The starting design is a 73-residue minibinder with three helices, and the modelling cannot settle on how it sits against its target, an antibiotic biosynthesis monooxygenase from Alphaproteobacteria. Nothing here was measured in an experiment: both the structures and the effects on binding are computational predictions.

Target sequence: MPDEVILRRWTGKVATERAAEYAKYMAETGIEEVETTDGNLGHQITLRDLGDGTTEITALSWWVSMDAVKAFAGDEPGRARYYTVDDIYLVDRPDFVEHHVVFAGFTQPER

Starting design: DEELIRLMERIKEAVFELLAILKAQGDPDYELLRGMLEEAEEEIANSGDKVKTARKWLRRARVILDIIEDRFQ

The two are predicted to dock like this:
Amino acid sequence: MPDEVILRRWTGKVATERAAEYAKYMAETGIEEVETTDGNLGHQITLRDLGDGTTEITALSWWVSMDAVKAFAGDEPGRARYYTVDDIYLVDRPDFVEHHVVFAGFTQPER
Amino acid sequence: DEELIRLMERIKEAVFELLAILKAQGDPDYELLRGMLEEAEEEIANSGDKVKTARKWLRRARVILDIIEDRFQ
Repeated sequence: MPDEVILRRWTGKVATERAAEYAKYMAETGIEEVETTDGNLGHQITLRDLGDGTTEITALSWWVSMDAVKAFAGDEPGRARYYTVDDIYLVDRPDFVEHHVVFAGFTQPER
Repeated sequence: DEELIRLMERIKEAVFELLAILKAQGDPDYELLRGMLEEAEEEIANSGDKVKTARKWLRRARVILDIIEDRFQ
């Protein structure tokens, strides 16, 4: 039983007309990268149309510990890292990634 | 390892051909693919596990090429 499940949460913004494309990229590349990392418990990508021509895209991932997060994201897991692909799509990108202790209500997604 | 390197060279050749077409058309996907190739080469060169890193970038390349192919439809 994991004692301190960690939710890693990142939210970026893209033009709505390109949101499906970027979400596909994140899901197809992120799923493989996340699922091959020890300690990962699940991964979701969500979309929220803001109504102004932009859409928020949120990447959610759950981990058995912060040590597992650091094995995935490096020693500064709270700093966001981007490739050219991301910079081409994102109209707003955060410098930081949030980490939350999951207090209650976690159900492990099927892999 | 020699098989993976050979596969990567074949993929690079296909990507270069597509890059030439996109560049000639002034297509914004040129920068997308060029950036991906440069970042992949740099990361693989600096990687302690080149096979794992190469597999990561092959997956990324496949997804990006699918996205671009859909636009030509």

Each mutant is made from the best design so far, called the incumbent, and compared with it. All substitutions are in the binder.

## Mutant 1: positions 39 and 71

Glutamate 39 to histidine, in helix 2, and arginine 71 to valine, at the end of helix 3, together score below the starting design. Two charged side chains are removed, but the binder has no reliable placement before or after, so no contact explains the result.

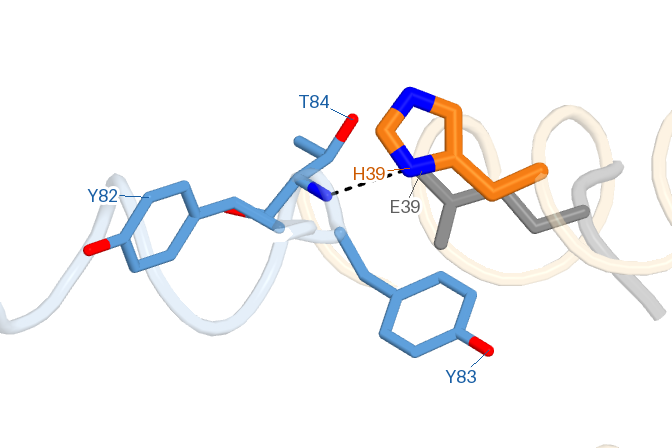
Glutamate 39 to histidine, with the old side chain in gray, the new one in orange and target Tyr82, Tyr83 and Thr84 in blue. These views use one predicted model apiece and draw its polar contacts as dashes; the text counts only contacts that most of the models share.

## Mutant 2: positions 60 and 71

Arginine 60 to phenylalanine with arginine 71 to glutamine is computed to be unfavorable. Helix 3 trades two positive charges for an aromatic ring and a neutral amide, and its position on the target stays uncertain.

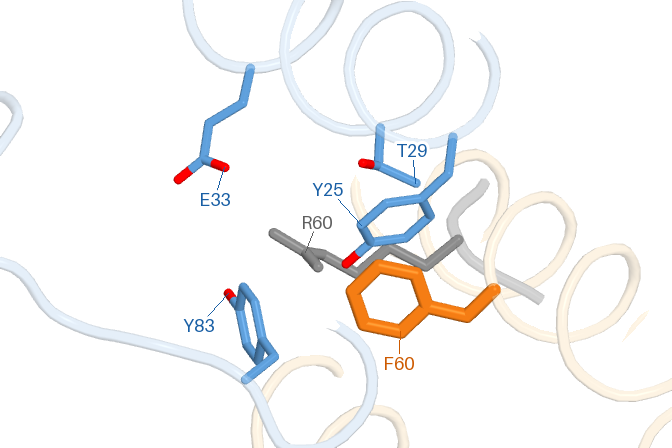
Arginine 60 to phenylalanine, shown with target Tyr25, Thr29, Glu33 and Tyr83.

## Mutant 3: positions 43 and 71

Changing glutamate 43 to serine and arginine 71 to lysine gives a predicted loss. The first substitution shortens and neutralizes a helix 2 side chain, while the second keeps its charge. No dependable binding mode emerges.

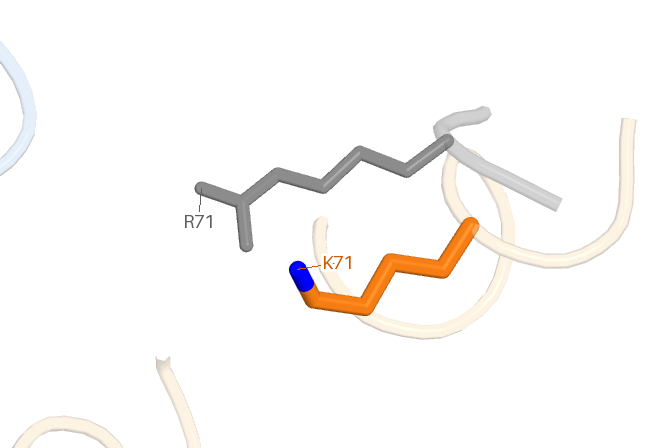
Arginine 71 to lysine, with the old binder overlaid on the new pose and no target residue near enough to draw.

## Mutant 4: positions 39 and 71

Glutamate 39 to leucine, paired with arginine 71 to lysine, scores below the incumbent. Leucine adds nonpolar surface to helix 2, but such surface generally helps only when it meets a matching patch, and the binder still has no defined site.

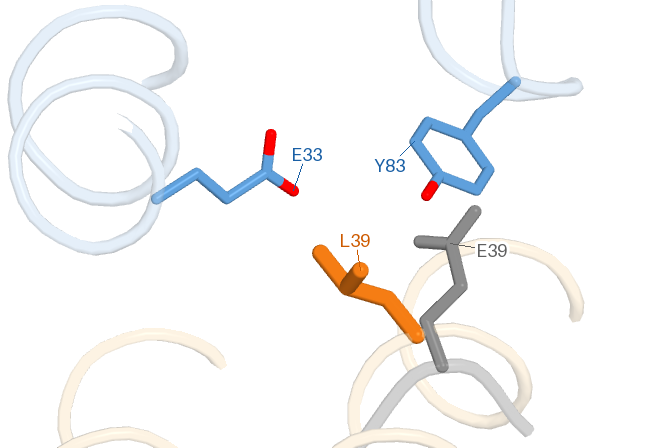
Glutamate 39 to leucine near target Glu33 and Tyr83, with the old binder superimposed on the new pose.

## Mutant 5: positions 59 and 60

With arginine 59 to tyrosine and arginine 60 to leucine, the prediction is a loss. These neighbors in the middle of helix 3 become uncharged and more hydrophobic. The docking remains too uncertain to show which substitution matters.

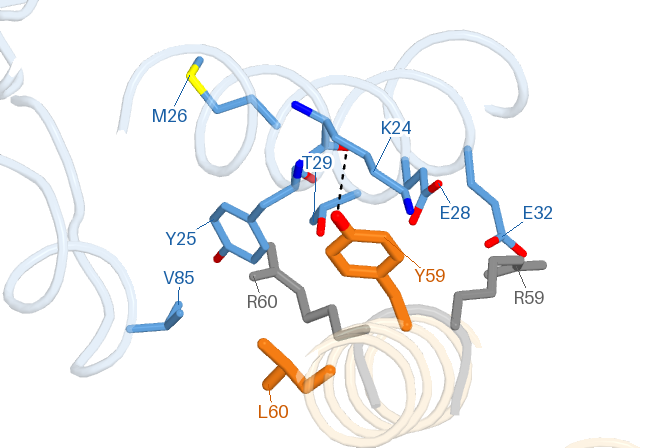
Arginine 59 to tyrosine and arginine 60 to leucine, with target residues including Tyr25, Glu28, Thr29 and Glu32.

## Mutant 6: positions 60 and 67

Arginine 60 to methionine and isoleucine 67 to valine are computed to be unfavorable as a pair. They lie two turns apart on the same face of helix 3, which loses a charge and a methyl group without finding a clear seat on the target.

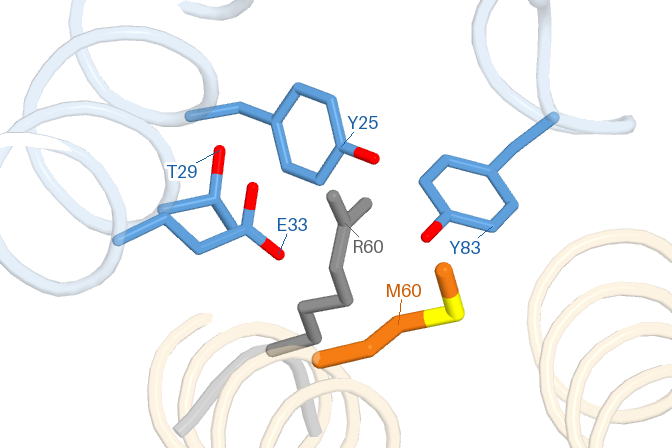
Arginine 60 to methionine, alongside target Tyr25, Thr29, Glu33 and Tyr83.

## Mutant 7: positions 24 and 53

The mutant combining alanine 24 to serine, in helix 1, with threonine 53 to serine, in helix 3, scores below the incumbent. Serine generally supports a helix less well than alanine, which might contribute, but there is no trustworthy interface to examine.

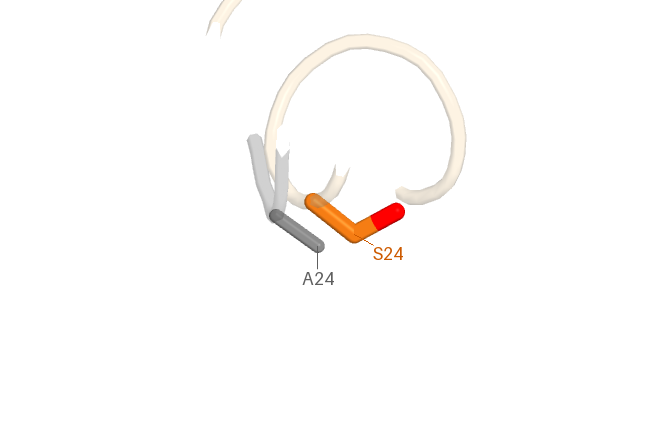
Alanine 24 to serine, with the old binder placed over the new pose and no target residue within drawing range.

## Mutant 8: positions 39 and 71

Glutamate 39 to threonine plus arginine 71 to leucine brings a predicted loss, with the placement still unresolved. Every replacement of binder Arg71 so far has come in an unfavorable mutant, though always beside another substitution, so its own effect is unknown.

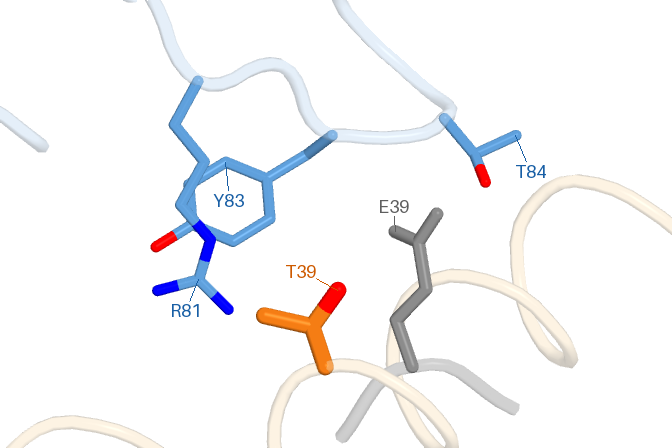
Glutamate 39 to threonine, shown with target Arg81, Tyr83 and Thr84.

## Mutant 9: positions 63 and 66

Changing valine 63 to leucine and aspartate 66 to glutamine is computed to be unfavorable. Both helix 3 side chains grow longer and one loses its charge, yet no credible contacts appear. The starting design remains the incumbent.

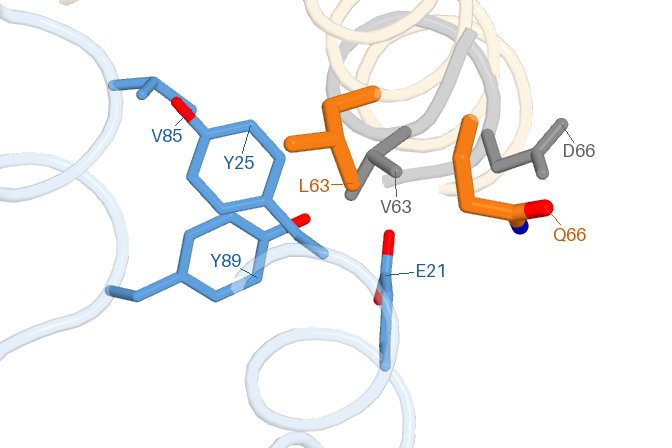
Valine 63 to leucine and aspartate 66 to glutamine, with target Glu21, Tyr25, Val85 and Tyr89 and the old binder overlaid on the new pose.

## Mutant 10: positions 64 and 67

Isoleucine 64 to methionine with isoleucine 67 to valine produces a large predicted gain. The binder now takes a well-defined position, with helix 3 against the target. Its Met64 rests on target Tyr25 and Val85, and its Val67 lies against target Glu21 and Lys24.

Methionine is longer and more flexible than isoleucine, which may let it reach nonpolar side chains from two separate target helices. Val67 also appeared in the unfavorable mutant 6, making Met64 the likelier cause, although it is not tested alone. Both substitutions are carried forward.

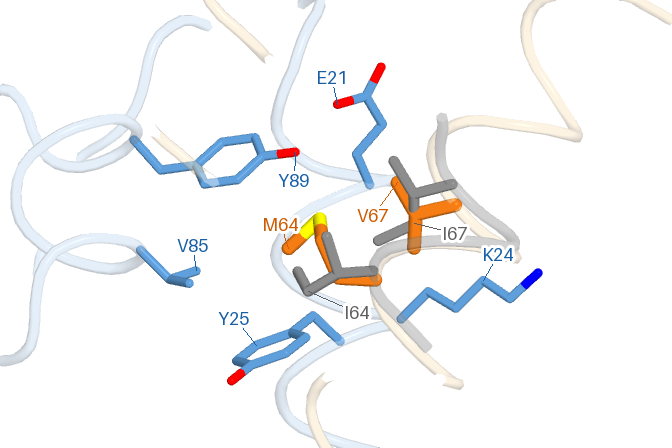
Isoleucine 67 to valine and isoleucine 64 to methionine, among target Glu21, Lys24, Tyr25, Val85 and Tyr89.

## Mutant 11: positions 43 and 63

On changing glutamate 43 to glutamine and valine 63 to asparagine, the modelled interface deteriorates sharply. In the incumbent, Glu43 lies against target Tyr83 and hydrogen-bonds to it, while Val63 nestles among target Tyr25, Glu28 and Thr29. The mutant no longer docks convincingly.

Asparagine puts a polar amide where a nonpolar side chain was packed, and glutamine removes a charge from a hydrogen-bonding position. Either could be responsible, and neither is kept.

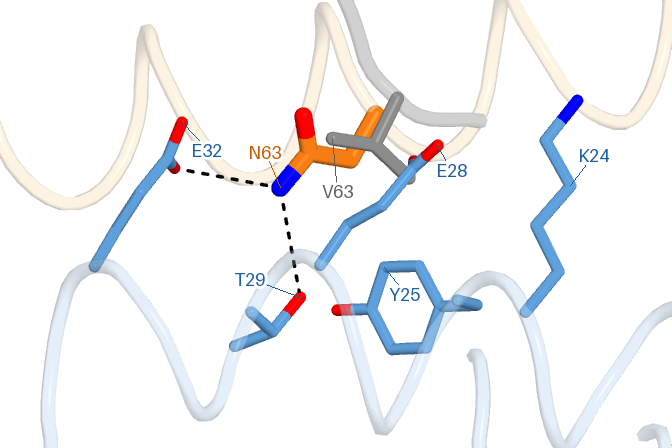
Valine 63 to asparagine, with target Lys24, Tyr25, Glu28, Thr29 and Glu32.

## Mutant 12: positions 10 and 67

Arginine 10 to glutamine, together with valine 67 to isoleucine, scores far above the incumbent. Position 10, in helix 1, makes no consistent contact with the target in either form. The restored Ile67 keeps valine's contacts with target Glu21 and Lys24 and also reaches target Tyr25, plausibly through its extra methyl group.

Contacts change along helix 2 as well. Binder Asp29 gains a salt bridge to target Arg18 and touches target Ile88, and binder Leu33 meets target Thr84, while binder Leu32 leaves target Val85. Fuller packing at position 67 may help seat both helices, but an indirect effect of Gln10 cannot be excluded. This mutant becomes the incumbent.

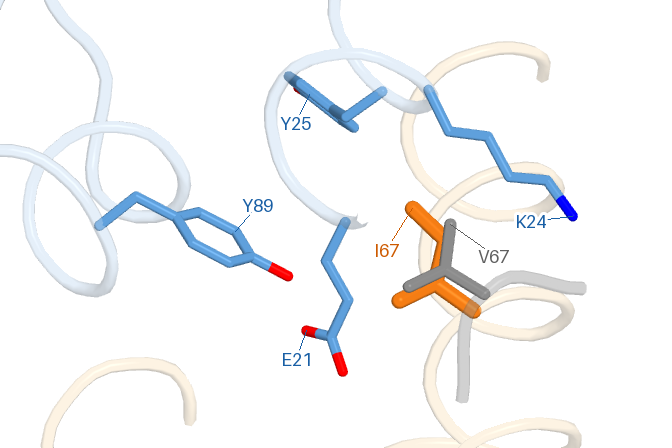
Valine 67 to isoleucine, beside target Glu21, Lys24, Tyr25 and Tyr89.

## Mutant 13: positions 59 and 60

Arginine 59 to glutamine and arginine 60 to lysine are together computed to be strongly unfavorable. Binder Gln59 keeps the hydrogen bond to the backbone of target Glu28, but loses arginine's salt bridge to target Glu32 and its packing against target Thr29. Binder Lys60 still touches target Thr29 and Tyr83, though no longer Tyr25. Binder Leu33 also parts from target Thr84.

The contacts suggest that charge and reach matter at position 59, and that arginine's broad, flat end covers the tyrosines at position 60 better than lysine does. Both arginines stay.

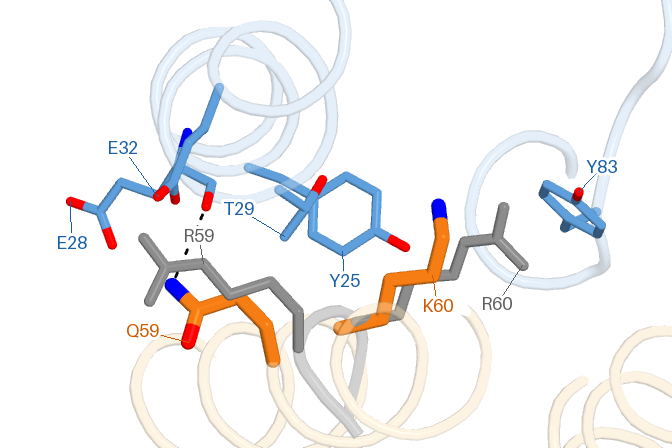
Arginine 60 to lysine and arginine 59 to glutamine, with target Tyr25, Glu28, Thr29, Glu32 and Tyr83.

## Mutant 14: positions 56 and 64

Lysine 56 to isoleucine with methionine 64 to alanine gives a large predicted loss. In the incumbent, Lys56 lies against target Glu33, and Met64 touches target Tyr25, Val85 and Tyr89. After the substitutions, the binder has no reliable placement.

Alanine is probably too short to fill that hydrophobic patch, and isoleucine removes a positive charge beside an acidic target residue. The two effects cannot be separated, and the incumbent stands.

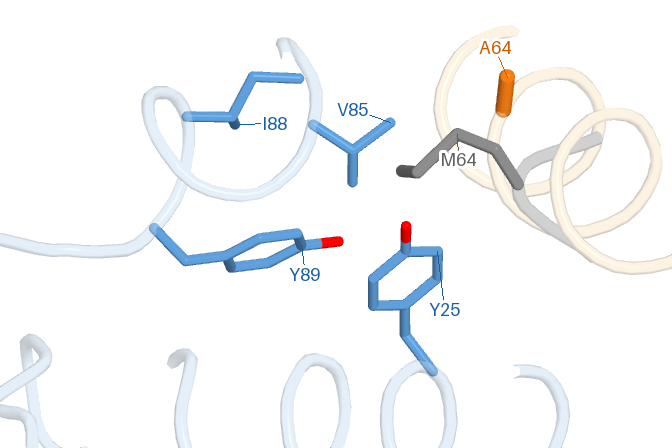
Methionine 64 to alanine, shown with target Tyr25, Val85, Ile88 and Tyr89.

## Mutant 15: positions 33 and 64

Leucine 33 to alanine and methionine 64 to leucine leave the prediction essentially unchanged. Binder Leu33 sat against target Thr84, Val85 and Ile88, whereas alanine only grazes Thr84 and Ile88. Binder Leu64 retains target Val85 but gives up Tyr25 and Tyr89.

The thinner contacts do not explain the level result. It does suggest that Leu33 is dispensable in this pairing and that another sizeable, flexible hydrophobe can serve at position 64. Neither substitution is adopted.

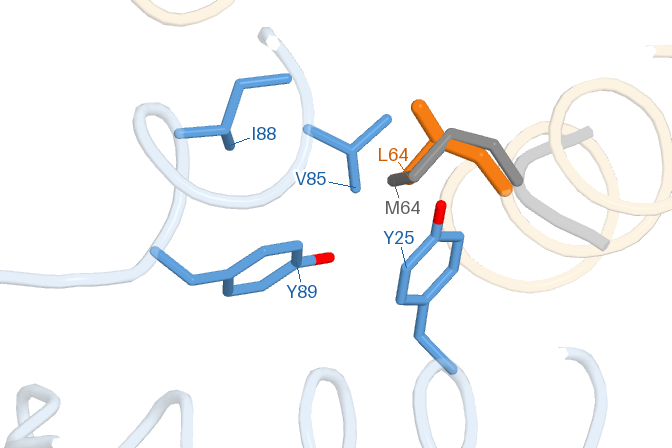
Methionine 64 to leucine, near target Tyr25, Val85, Ile88 and Tyr89.

## Mutant 16: positions 39 and 56

With glutamate 39 to aspartate and lysine 56 to leucine, the modelled interface deteriorates greatly. Binder Asp39 preserves the hydrogen bonds to the backbone and side chain of target Thr84 and still touches target Tyr83, but no longer packs against Thr84. Binder Leu56 meets target Glu33 as lysine did, without the complementary charge.

Elsewhere, binder Asp29 loses target Arg18 and Ile88, and binder Leu33 loses target Thr84, while binder Leu32 picks up target Val85 and Tyr89. The shorter acid may shift helix 2 in keeping its hydrogen bonds, though the missing lysine could matter as much. The incumbent is retained.

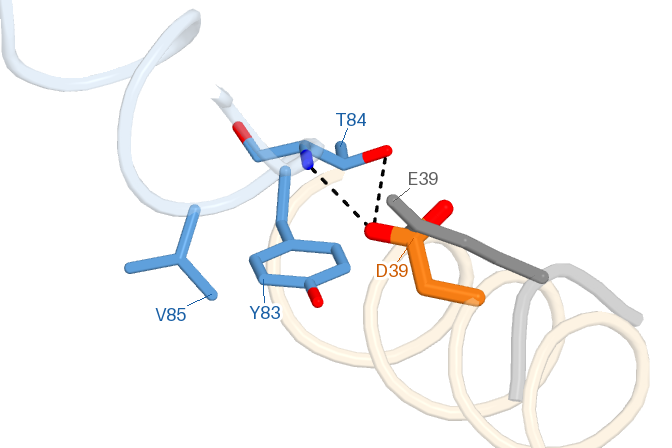
Glutamate 39 to aspartate, alongside target Tyr83, Thr84 and Val85.

## Mutant 17: positions 39 and 56

Glutamate 39 to arginine plus lysine 56 to methionine scores far below the incumbent. Binder Arg39 merely brushes target Tyr82 and Thr84, losing glutamate's hydrogen bonds to Thr84 and its packing against Tyr83. That fits the chemistry, since an arginine side chain donates hydrogen bonds where a carboxylate accepts them. Binder Met56 stays against target Glu33 but is uncharged, so it may share the blame. Neither substitution is kept.

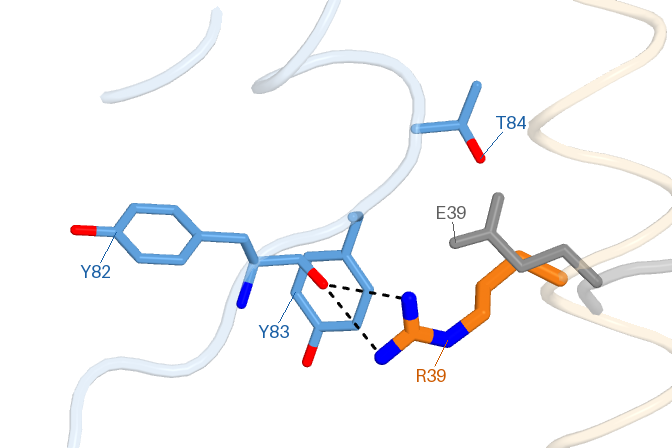
Glutamate 39 to arginine, with target Tyr82, Tyr83 and Thr84.

## The final design

The best design overall is mutant 12, which scores far above the start. Because position 67 returned to isoleucine, its only net substitutions are arginine 10 to glutamine and isoleucine 64 to methionine.

Final design: DEELIRLMEQIKEAVFELLAILKAQGDPDYELLRGMLEEAEEEIANSGDKVKTARKWLRRARVMLDIIEDRFQ

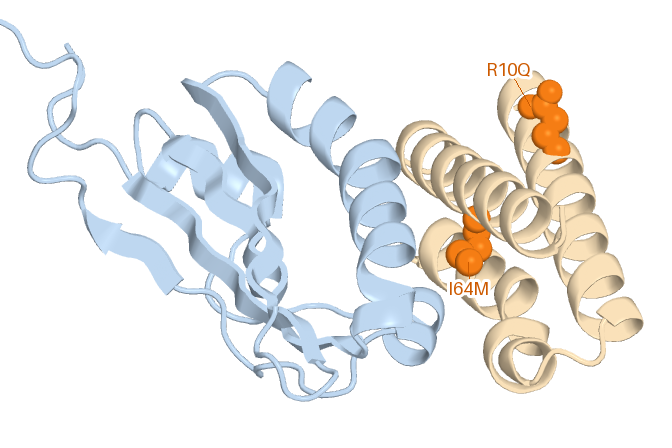
The whole final complex, with the target in pale blue, the binder in pale orange and the side chains that differ from the start as orange spheres.

## What this target wants

The predictions favor a hydrophobic center presented by binder helices 2 and 3. Binder Val63, Met64 and Ile67 gather around target Tyr25, while binder Leu32, Leu33 and Met36 cover target Val85 and Ile88. Position 64 appears to suit a flexible nonpolar side chain: methionine, or leucine when paired with Ala33. Isoleucine looks preferable to valine at 67, and a small hydrophobe fits at 63.

Around that center, the modelled interface relies on polar partners. On helix 2, Glu39 hydrogen-bonds to target Thr84, Glu43 engages target Arg81 and Tyr83, and Asp29 pairs with target Arg18. On helix 3, Lys56, Arg59 and Arg71 meet target Glu33, Glu32 and Glu21 respectively. Binder Arg60 spans target Tyr25 and Tyr83, and binder Asp66 and Asp70 both pair with target Lys24.

Since every mutant carries two substitutions, preferences at single positions remain inferences. With that limit, the predictions favor keeping glutamate at binder positions 39 and 43, lysine at 56 and arginine at 59 and 60, and avoiding a polar side chain at 63 or a very small one at 64.